Interviewer: How does a small helical binder grip a surface where alanines offer little to hold and charged side chains lie close by? That is the problem at this site on a bacterial nucleoside 2-deoxyribosyltransferase.

The target sequence is: MTLPEYVYVASSWRNPMQDAVVAVLRAAGIECYDFKNPEGGTGFAWSSIDPDWMNWTSAEYIAALEHPLAIAGYESDFNAMQRADTFVLVLPCGRSAHLELGWAVGQGKRTAILTRNGEEPELMARMADHISSSVHDLLGWLGVED

The starting minibinder, 68 residues long, is: MSERKRKIIEIAADVLSDFDGDPEELKGDFVEKVEDYVTPDDKEGNKIVDIILKSFDKRGVDEELRFR

Predicted complex (target, then binder):
């Protein structure tokens, strides 16, 4: 079994496990996209557009999607998504990561979810090729020799 | 991949699979388990250990920064 060429690691800023998973994948020789550190920089934050973003109306949200920072952040992530042959969703996460996984499934990419105790059940997770409850199992599915 | 590198990765995967909320316990557990598999003259192994250790120092971002 061969290792994936490029893994898109989908998760949340709030999940420190994502950093550790990226580190372990890279240590195993797998190239990964880390949305927290795209191209060695920092990831996208709504607060960089407007510190009051949490109080936005729907019209303000829609307008903010056209902001240059939002466009650049979106393009960085989406270019990596297109390049990746494999997606790993590291729970817990927010809505964006689930959208990314769903897109990947629709494109025919290899998809895995790394879940853990305490995560709320999600029926549509059935779309993924694999669901792991341990990093050991995930590495085996990715083709890392044990 | 070398036997030592594989073992370091295996140890990291074990530690992460048991993770249940405290990154400092994670880091301590990894250090304890990896000590026997790293030597001063194993540059590749030491680099991998350092990268993994640094990842445990990271914290989740506050709820107020919910942008993904």
């Amino acid at each position: 079994m061969t290792l994936p060429e490029y893994v898109y690691v989908a998760s949340s800023w709030r999940n420190p496990m994502q950093d550790a998973v990226v580190a372990v994948l890279r240590a195993a020789g797998i190239e990964c996209y880390d949305f927290k550190n795209p191209e060695g920089g920092t990831g996208f934050a709504w607060s960089s557009i407007d510190p009051d973003w949490m109080n936005w109306t729907s019209a303000e949200y829609i307008a903010a999607l056209e902001h240059p920072l939002a466009i650049a952040g979106y393009e960085s992530d989406f270019n990596a998504m297109q390049r990746a042959d494999t997606f790993v969703l590291v729970l817990p996460c927010g809505r964006s990561a689930h959208l990314e996984l769903g897109w990947a499934v629709g494109q025919g990419k290899r998809t895995a979810i790394l879940t853990r105790n305490g995560e709320e059940p999600e029926l549509m997770a059935r779309m993924a090729d694999h669901i792991s409850s341990s990093v050991h199992d995930l590495l085996g599915w990715l083709g890392v020799e044990d | 991949m070398s036997e030592r590198k594989r073992k370091i990765i295996e140890i990291a995967a074990d530690v992460l699979s048991d993770f249940d909320g405290d990154p400092e316990e994670l880091k301590g557990d990894f250090v304890e388990k990896v000590e026997d598999y790293v030597t001063p003259d194993d540059k590749e192994g030491n680099k991998i250990v350092d990268i993994i250790l640094k990842s445990f120092d990271k914290r989740g971002v506050d709820e107020e920064l919910r942008f993904r």

Designer: All structures and binding effects here are computed estimates, untested by experiment. Initially, the binder's first helix lies against target Met17, Ala20, Ala27, Ala28, Val135 and His136. Its third helix forms salt bridges with target Arg14 and Asp19, and its tail reaches target Trp13, Asp77 and Glu100.

Interviewer: What does Phe56Arg/Glu63Tyr/Arg66Ala do to the binder?

Designer: It is predicted to weaken binding greatly. In the starting third helix, Phe56 rests on target Ala20 and Glu63 pairs with target Arg14, while Arg66 in the tail makes only glancing contact. The variant has no reliable placement. Burying a charge or losing the salt bridge could be responsible.

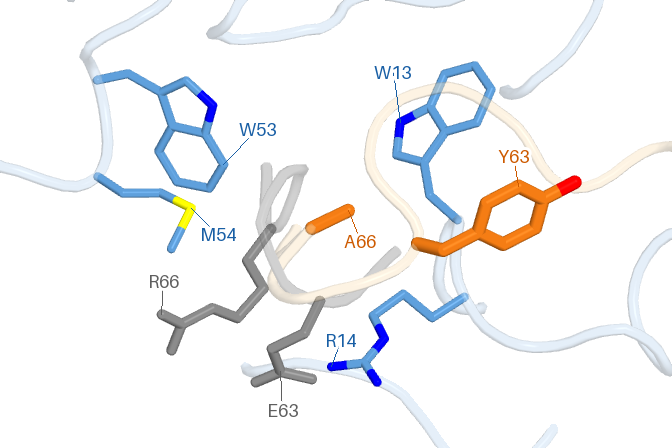
Arg66Ala and Glu63Tyr near target Trp13, Arg14, Trp53 and Met54, with old side chains gray, new ones orange and target residues blue. Each close-up shows one of several predicted models, with close polar atoms joined by dashes; only those that persist from model to model count as bonds in the text.

Interviewer: And Glu10Asn/Glu64Tyr/Arg68His?

Designer: This variant is predicted to destabilize the complex severely. Both glutamates only graze the target, but the terminal Arg68 forms salt bridges with target Asp77 and Glu100. A shorter, mostly neutral histidine probably cannot replace it, although the new binding geometry is too uncertain to tell.

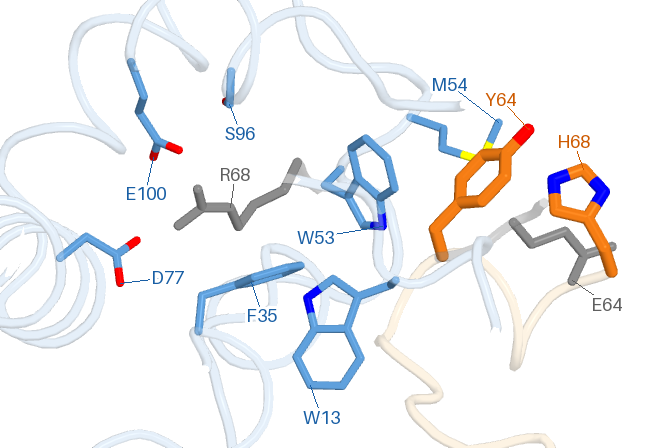
Arg68His and Glu64Tyr, laid onto the earlier pose, near target Phe35, Trp53, Asp77 and Glu100.

Interviewer: How about Arg6His/Gly60Gln/Glu63Trp?

Designer: It is predicted to bind far more weakly, with no dependable pose. The edits remove first-helix Arg6, which hydrogen-bonds to the backbone of target Asp146, and again take away the partner of target Arg14. Glutamine at 60 might also crowd the target loop that glycine skirts.

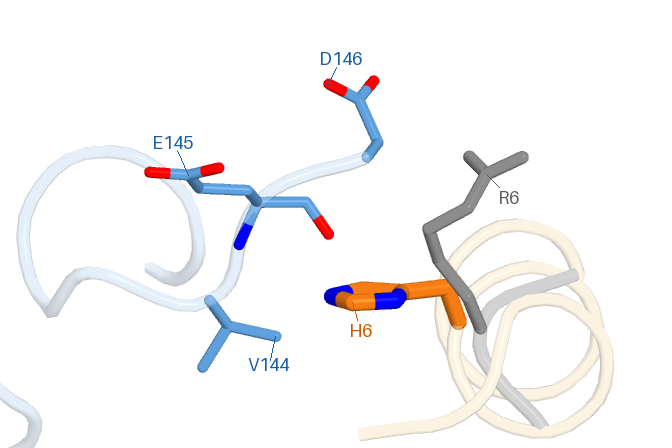
Arg6His beside target Val144, Glu145 and Asp146.

Interviewer: What happens with Leu16Ile/Ile52Met/Ser55Tyr?

Designer: The combination is predicted to be harmful. Binder Leu16 sits against target Met17, Ala20 and Val135, Ser55 against target Asp19 and Ala20, and Ile52 at the fringe. No clear arrangement emerges afterward. Tyrosine may be too large for the serine's space, but its effect is not isolated.

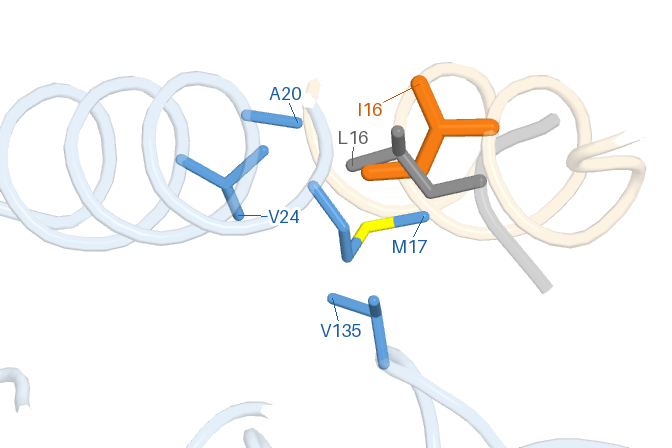
Leu16Ile among target Met17, Ala20, Val24 and Val135.

Interviewer: What about Ile51Met alone?

Designer: That is predicted to strengthen binding, and it becomes the working design. Isoleucine in the third helix only brushes target Ala23, whereas methionine lies along target Ala23, Arg26 and Ala27. Its longer, flexible chain seems suited to this shallow helical face, even though binder Phe67 loses contact with target Phe44.

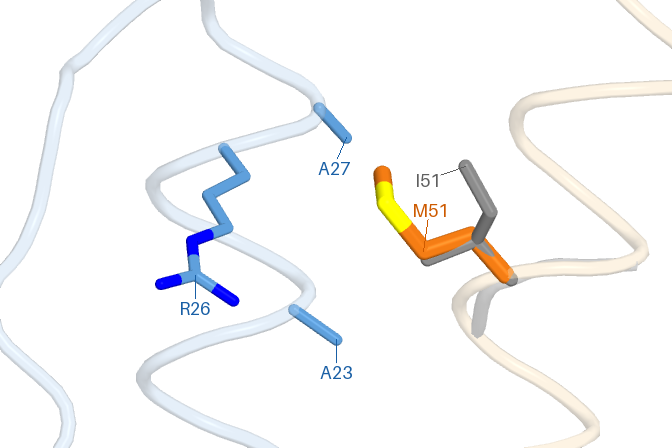
Ile51Met beside target Ala23, Arg26 and Ala27.

Interviewer: How does Ala13Trp/Arg59Trp/Phe67Tyr compare with that?

Designer: It is predicted to bind more weakly. Ala13 fits against target Val135 and His136; tryptophan there extends to target Val90, Leu114 and Thr115. Trp59 gains contacts around target Pro16, while position 67 goes from packing to light contact. The binder shifts, and its Ile9 leaves target Ala27 and Ala28, so the added bulk may cost more than it gains.

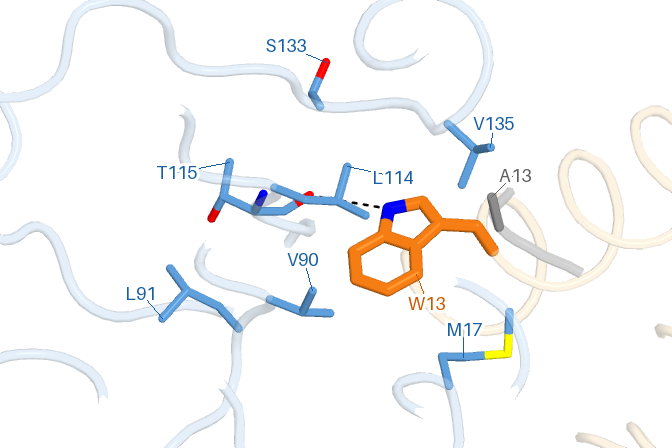
Ala13Trp, with the old binder laid onto the new pose, near target Met17, Val90, Leu114, Thr115 and Val135.

Interviewer: And Ile52Val?

Designer: The edit is predicted to destabilize the complex. This third-helix isoleucine grazes target Ala23 and Ala27, and valine keeps only the former. Losing a little nonpolar coverage may matter, but such faint contacts hardly explain the result.

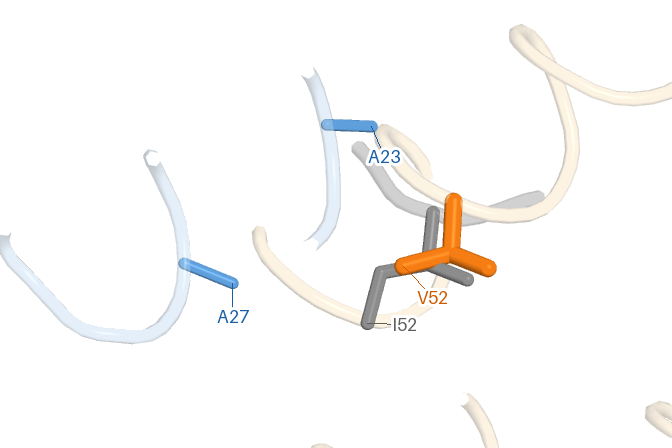
Ile52Val near target Ala23 and Ala27.

Interviewer: What comes of Phe19Asp/Asp20Glu/Met51Ile?

Designer: Together they are predicted to weaken binding. In the binder loop, position 19 trades packing on target Met17 for a salt bridge to target Arg116 and hydrogen bonds to target Asn117. Position 20 stays disengaged, and Ile51 again scarcely reaches target Ala23. The polar gains apparently fail to repay the lost packing.

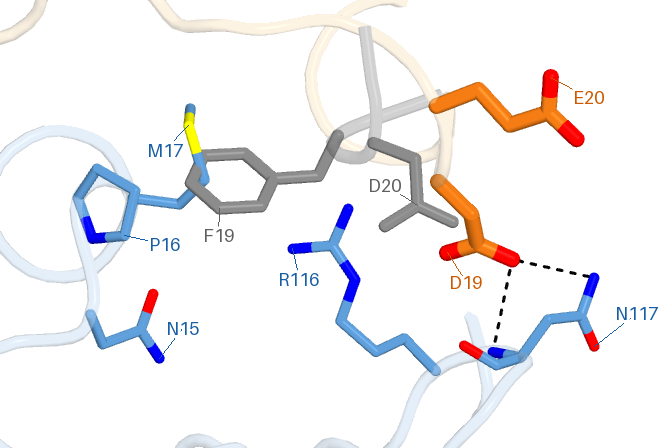
Phe19Asp and Asp20Glu near target Met17, Arg116 and Asn117.

Interviewer: What does Asp14Pro do?

Designer: It is predicted to be very harmful. Asp14 touches target His136 only lightly in the working design, yet the variant has no settled pose. Proline lacks the backbone hydrogen that a helix needs, so it probably distorts the first helix.

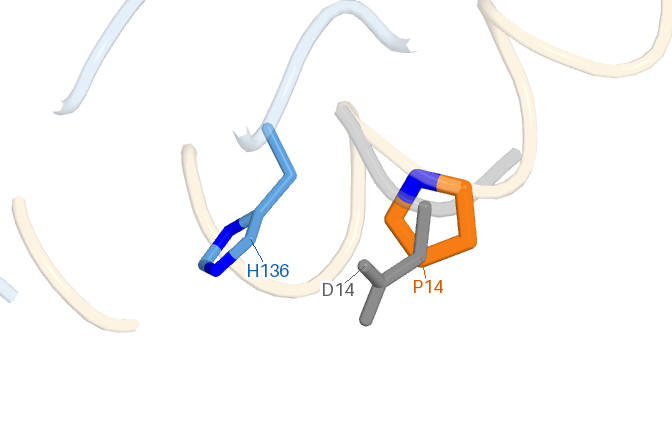
Asp14Pro beside target His136.

Interviewer: And Met51Leu/Ser55Ala/Glu63Asp?

Designer: This variant is predicted to bind more weakly. Leucine keeps target Ala23 but loses target Arg26 and Ala27. Ala55 preserves the serine's packing, and Asp63 gives up a faint contact with target Arg14. Shorter reach at 51 is a plausible cause, though the edits are not separated.

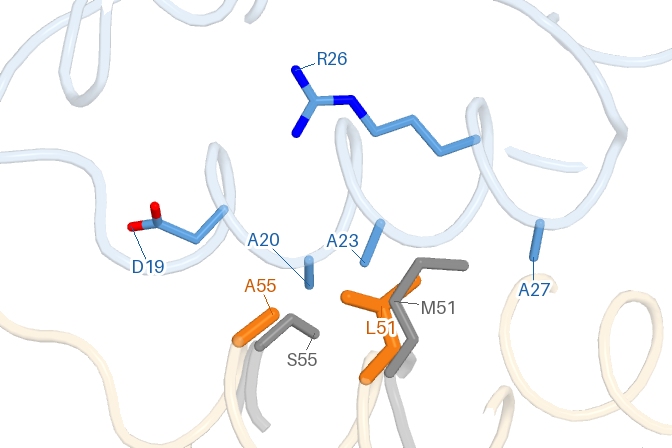
Ser55Ala and Met51Leu along target Asp19, Ala20, Ala23, Arg26 and Ala27.

Interviewer: How does Lys5Gln fare?

Designer: It is predicted to be harmless but no real gain, so it is not kept. The first-helix lysine skims target Ala27, and glutamine finds no steady partner, suggesting there is little to lose here. Elsewhere, binder Glu64 picks up target Met54.

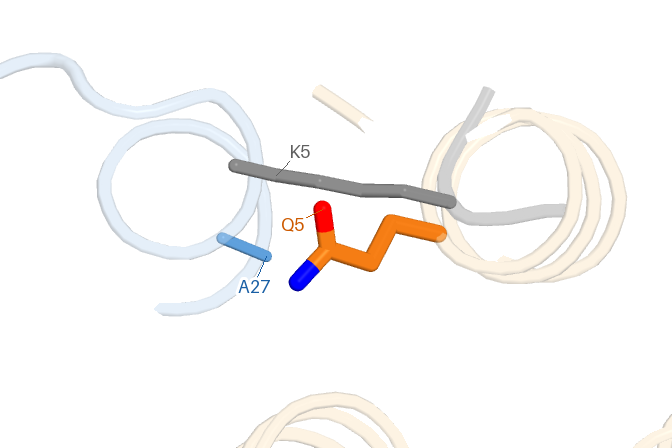
Lys5Gln near target Ala27.

Interviewer: And Ser55Thr?

Designer: That edit is predicted to destabilize the complex greatly. Serine nestles against target Asp19 and Ala20, while the threonine variant cannot be placed reliably. Since alanine keeps those contacts and the tyrosine variant also loses its pose, I infer that the helices approach too closely for a branched or bulky side chain.

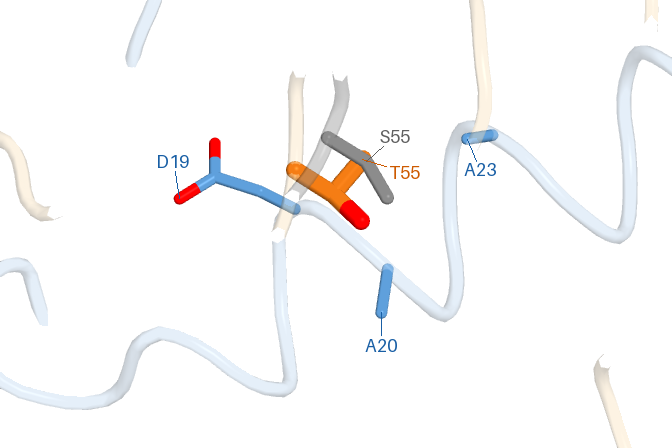
Ser55Thr facing target Asp19, Ala20 and Ala23.

Interviewer: What about Ile9Val/Glu10Gln/Ser17Asp, all in the first helix?

Designer: They are predicted to stabilize the complex, and all enter the working design. Valine retains the packing on target Ala27 and Ala28. Gln10 replaces a like-charge encounter with target Asp146 by hydrogen bonds to it. Ser17 has no steady contact by this stage, whereas Asp17 hydrogen-bonds to the backbone of target Val135 and His136. A carboxylate suits the exposed amides at the start of a helix, so either polar edit could contribute.

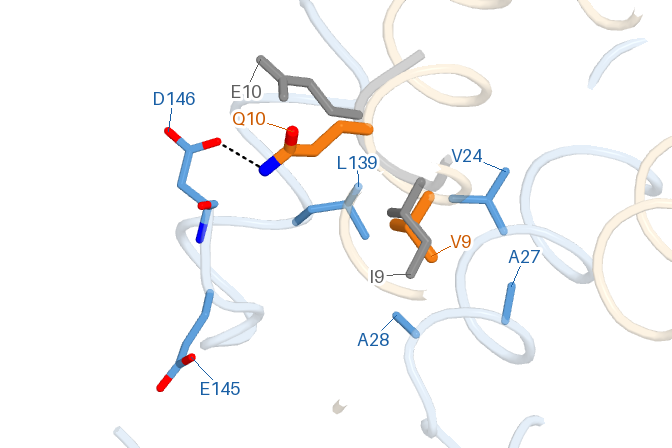
Ile9Val and Glu10Gln near target Ala27, Ala28, Glu145 and Asp146.

Interviewer: What is the effect of Arg59Met?

Designer: The variant is predicted to bind more tightly and is carried forward. Arginine only grazes target Trp13, but methionine settles from the third helix onto target Pro16 and Met17. A flexible, uncharged chain probably matches that nonpolar patch better. Binder Lys58 also gains a salt bridge with target Asp19.

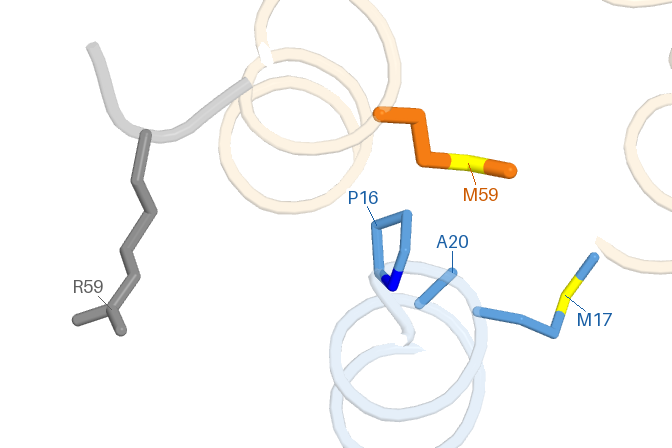
Arg59Met, with the old binder laid onto the new pose, near target Pro16, Met17 and Ala20.

Interviewer: And Asp14Asn/Leu16Gly/Arg66Ile?

Designer: These are predicted to weaken binding sharply, leaving no trustworthy pose. Beforehand, Asp14 hydrogen-bonds to target His136, Leu16 covers target Met17 and Ala20, and Arg66 meets target Pro16. Glycine both removes packing and loosens a helix, making it a likely but unproven cause.

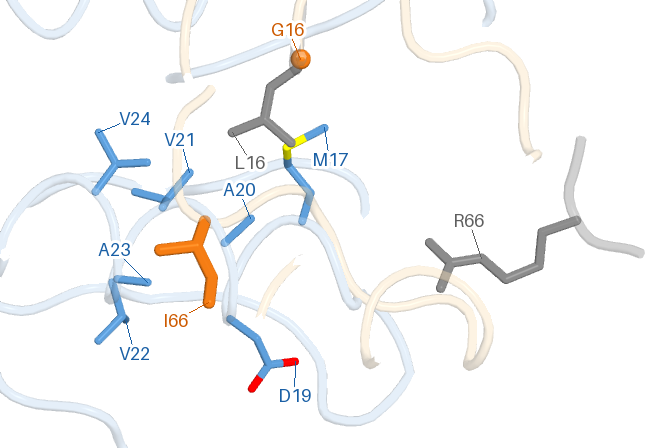
Arg66Ile and Leu16Gly, laid onto the earlier pose, near target Met17, Asp19, Ala20 and Val24.

Interviewer: How about Arg4Ala/Ile48Asn/Asp62Tyr?

Designer: The set is predicted to be helpful and joins the working design. Position 4 has no steady contact either way. In the third helix, Asn48 rests on target Ala27, which isoleucine only brushed. Tyr62 replaces an unengaged aspartate, spreading over target Asn15, Pro16, Met17 and Arg116, with its backbone hydrogen-bonding to that arginine. The broad ring may offset the loss of the Lys58 salt bridge, but credit belongs to the set.

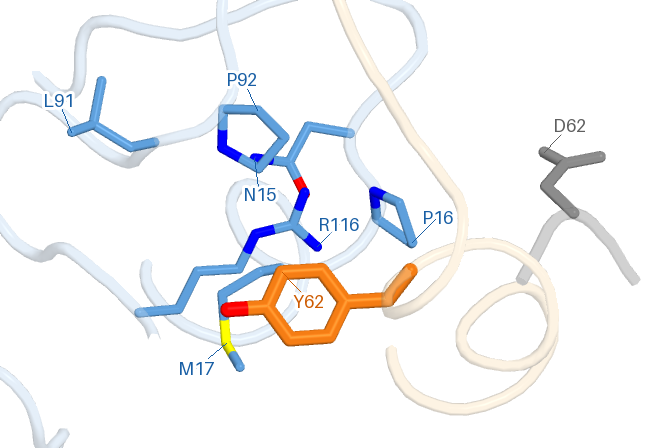
Asp62Tyr, with the old binder laid onto the new pose, near target Asn15, Pro16, Met17 and Arg116.

Interviewer: What does Val9Leu/Met51Gln/Phe67Met give?

Designer: It is predicted to bind much more weakly. Leu9 adds target Val24, but Gln51 keeps only a faint touch on target Ala23. Phe67, which now lies against target Ser12, Arg14 and Pro92 through Gly94, gives way to a methionine with no stable partner. The binder shifts, plausibly because packing is lost at both 51 and 67.

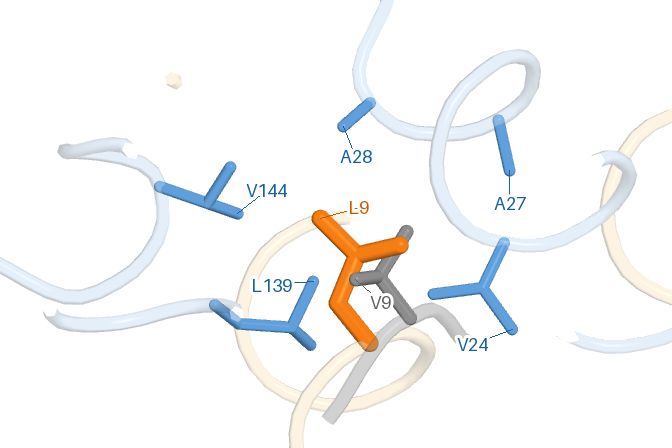
Val9Leu among target Val24, Ala27, Ala28, Leu139 and Val144.

Interviewer: And Lys5Arg?

Designer: It is predicted to leave binding about unchanged, so lysine stays. Lys5 rests on target Ala28, while arginine hydrogen-bonds to the backbone of target Arg26 and Ala27. Such bonds may merely replace bonds to water. As with glutamine, the position seems tolerant.

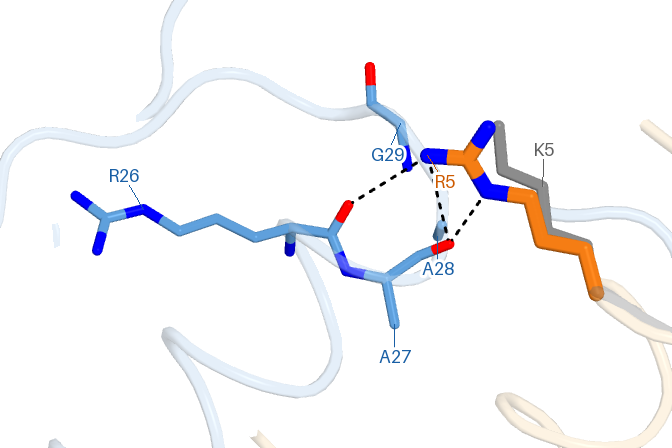
Lys5Arg beside target Arg26, Ala27, Ala28 and Gly29.

Interviewer: Which design is best overall?

Designer: The one carrying Arg4Ala/Ile9Val/Glu10Gln/Ser17Asp/Ile48Asn/Ile51Met/Arg59Met/Asp62Tyr. It is predicted to bind far more tightly than the start, with a confidently modeled interface.

Its sequence is: MSEAKRKIVQIAADVLDDFDGDPEELKGDFVEKVEDYVTPDDKEGNKNVDMILKSFDKMGVYEELRFR

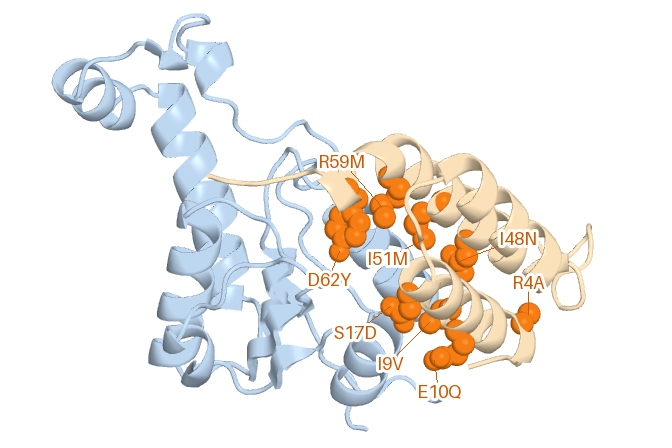
The whole final complex, with the target pale blue, the binder pale orange and side chains that differ from the start as orange spheres.

Interviewer: So what does this target want from a binder?

Designer: The predictions favor flexible nonpolar side chains that reach its shallow patches. The clearest evidence, from single edits, is for Met51 on target Ala23, Arg26 and Ala27, and Met59 on target Pro16 and Met17. Binder Val9, Ala13, Leu16, Ile52 and Phe56 complete the helical packing, while aromatic Tyr62 and Phe67 cover the target's loops.

Among polar groups, they favor neutral Gln10 beside target Asp146 and Asp17 at the backbone of target Val135 and His136, though these edits arrive together. They also favor keeping position 55 small. They disfavor proline within the first helix, shortening Ile52, and combinations that sacrifice established packing for extra bulk or new polar contacts.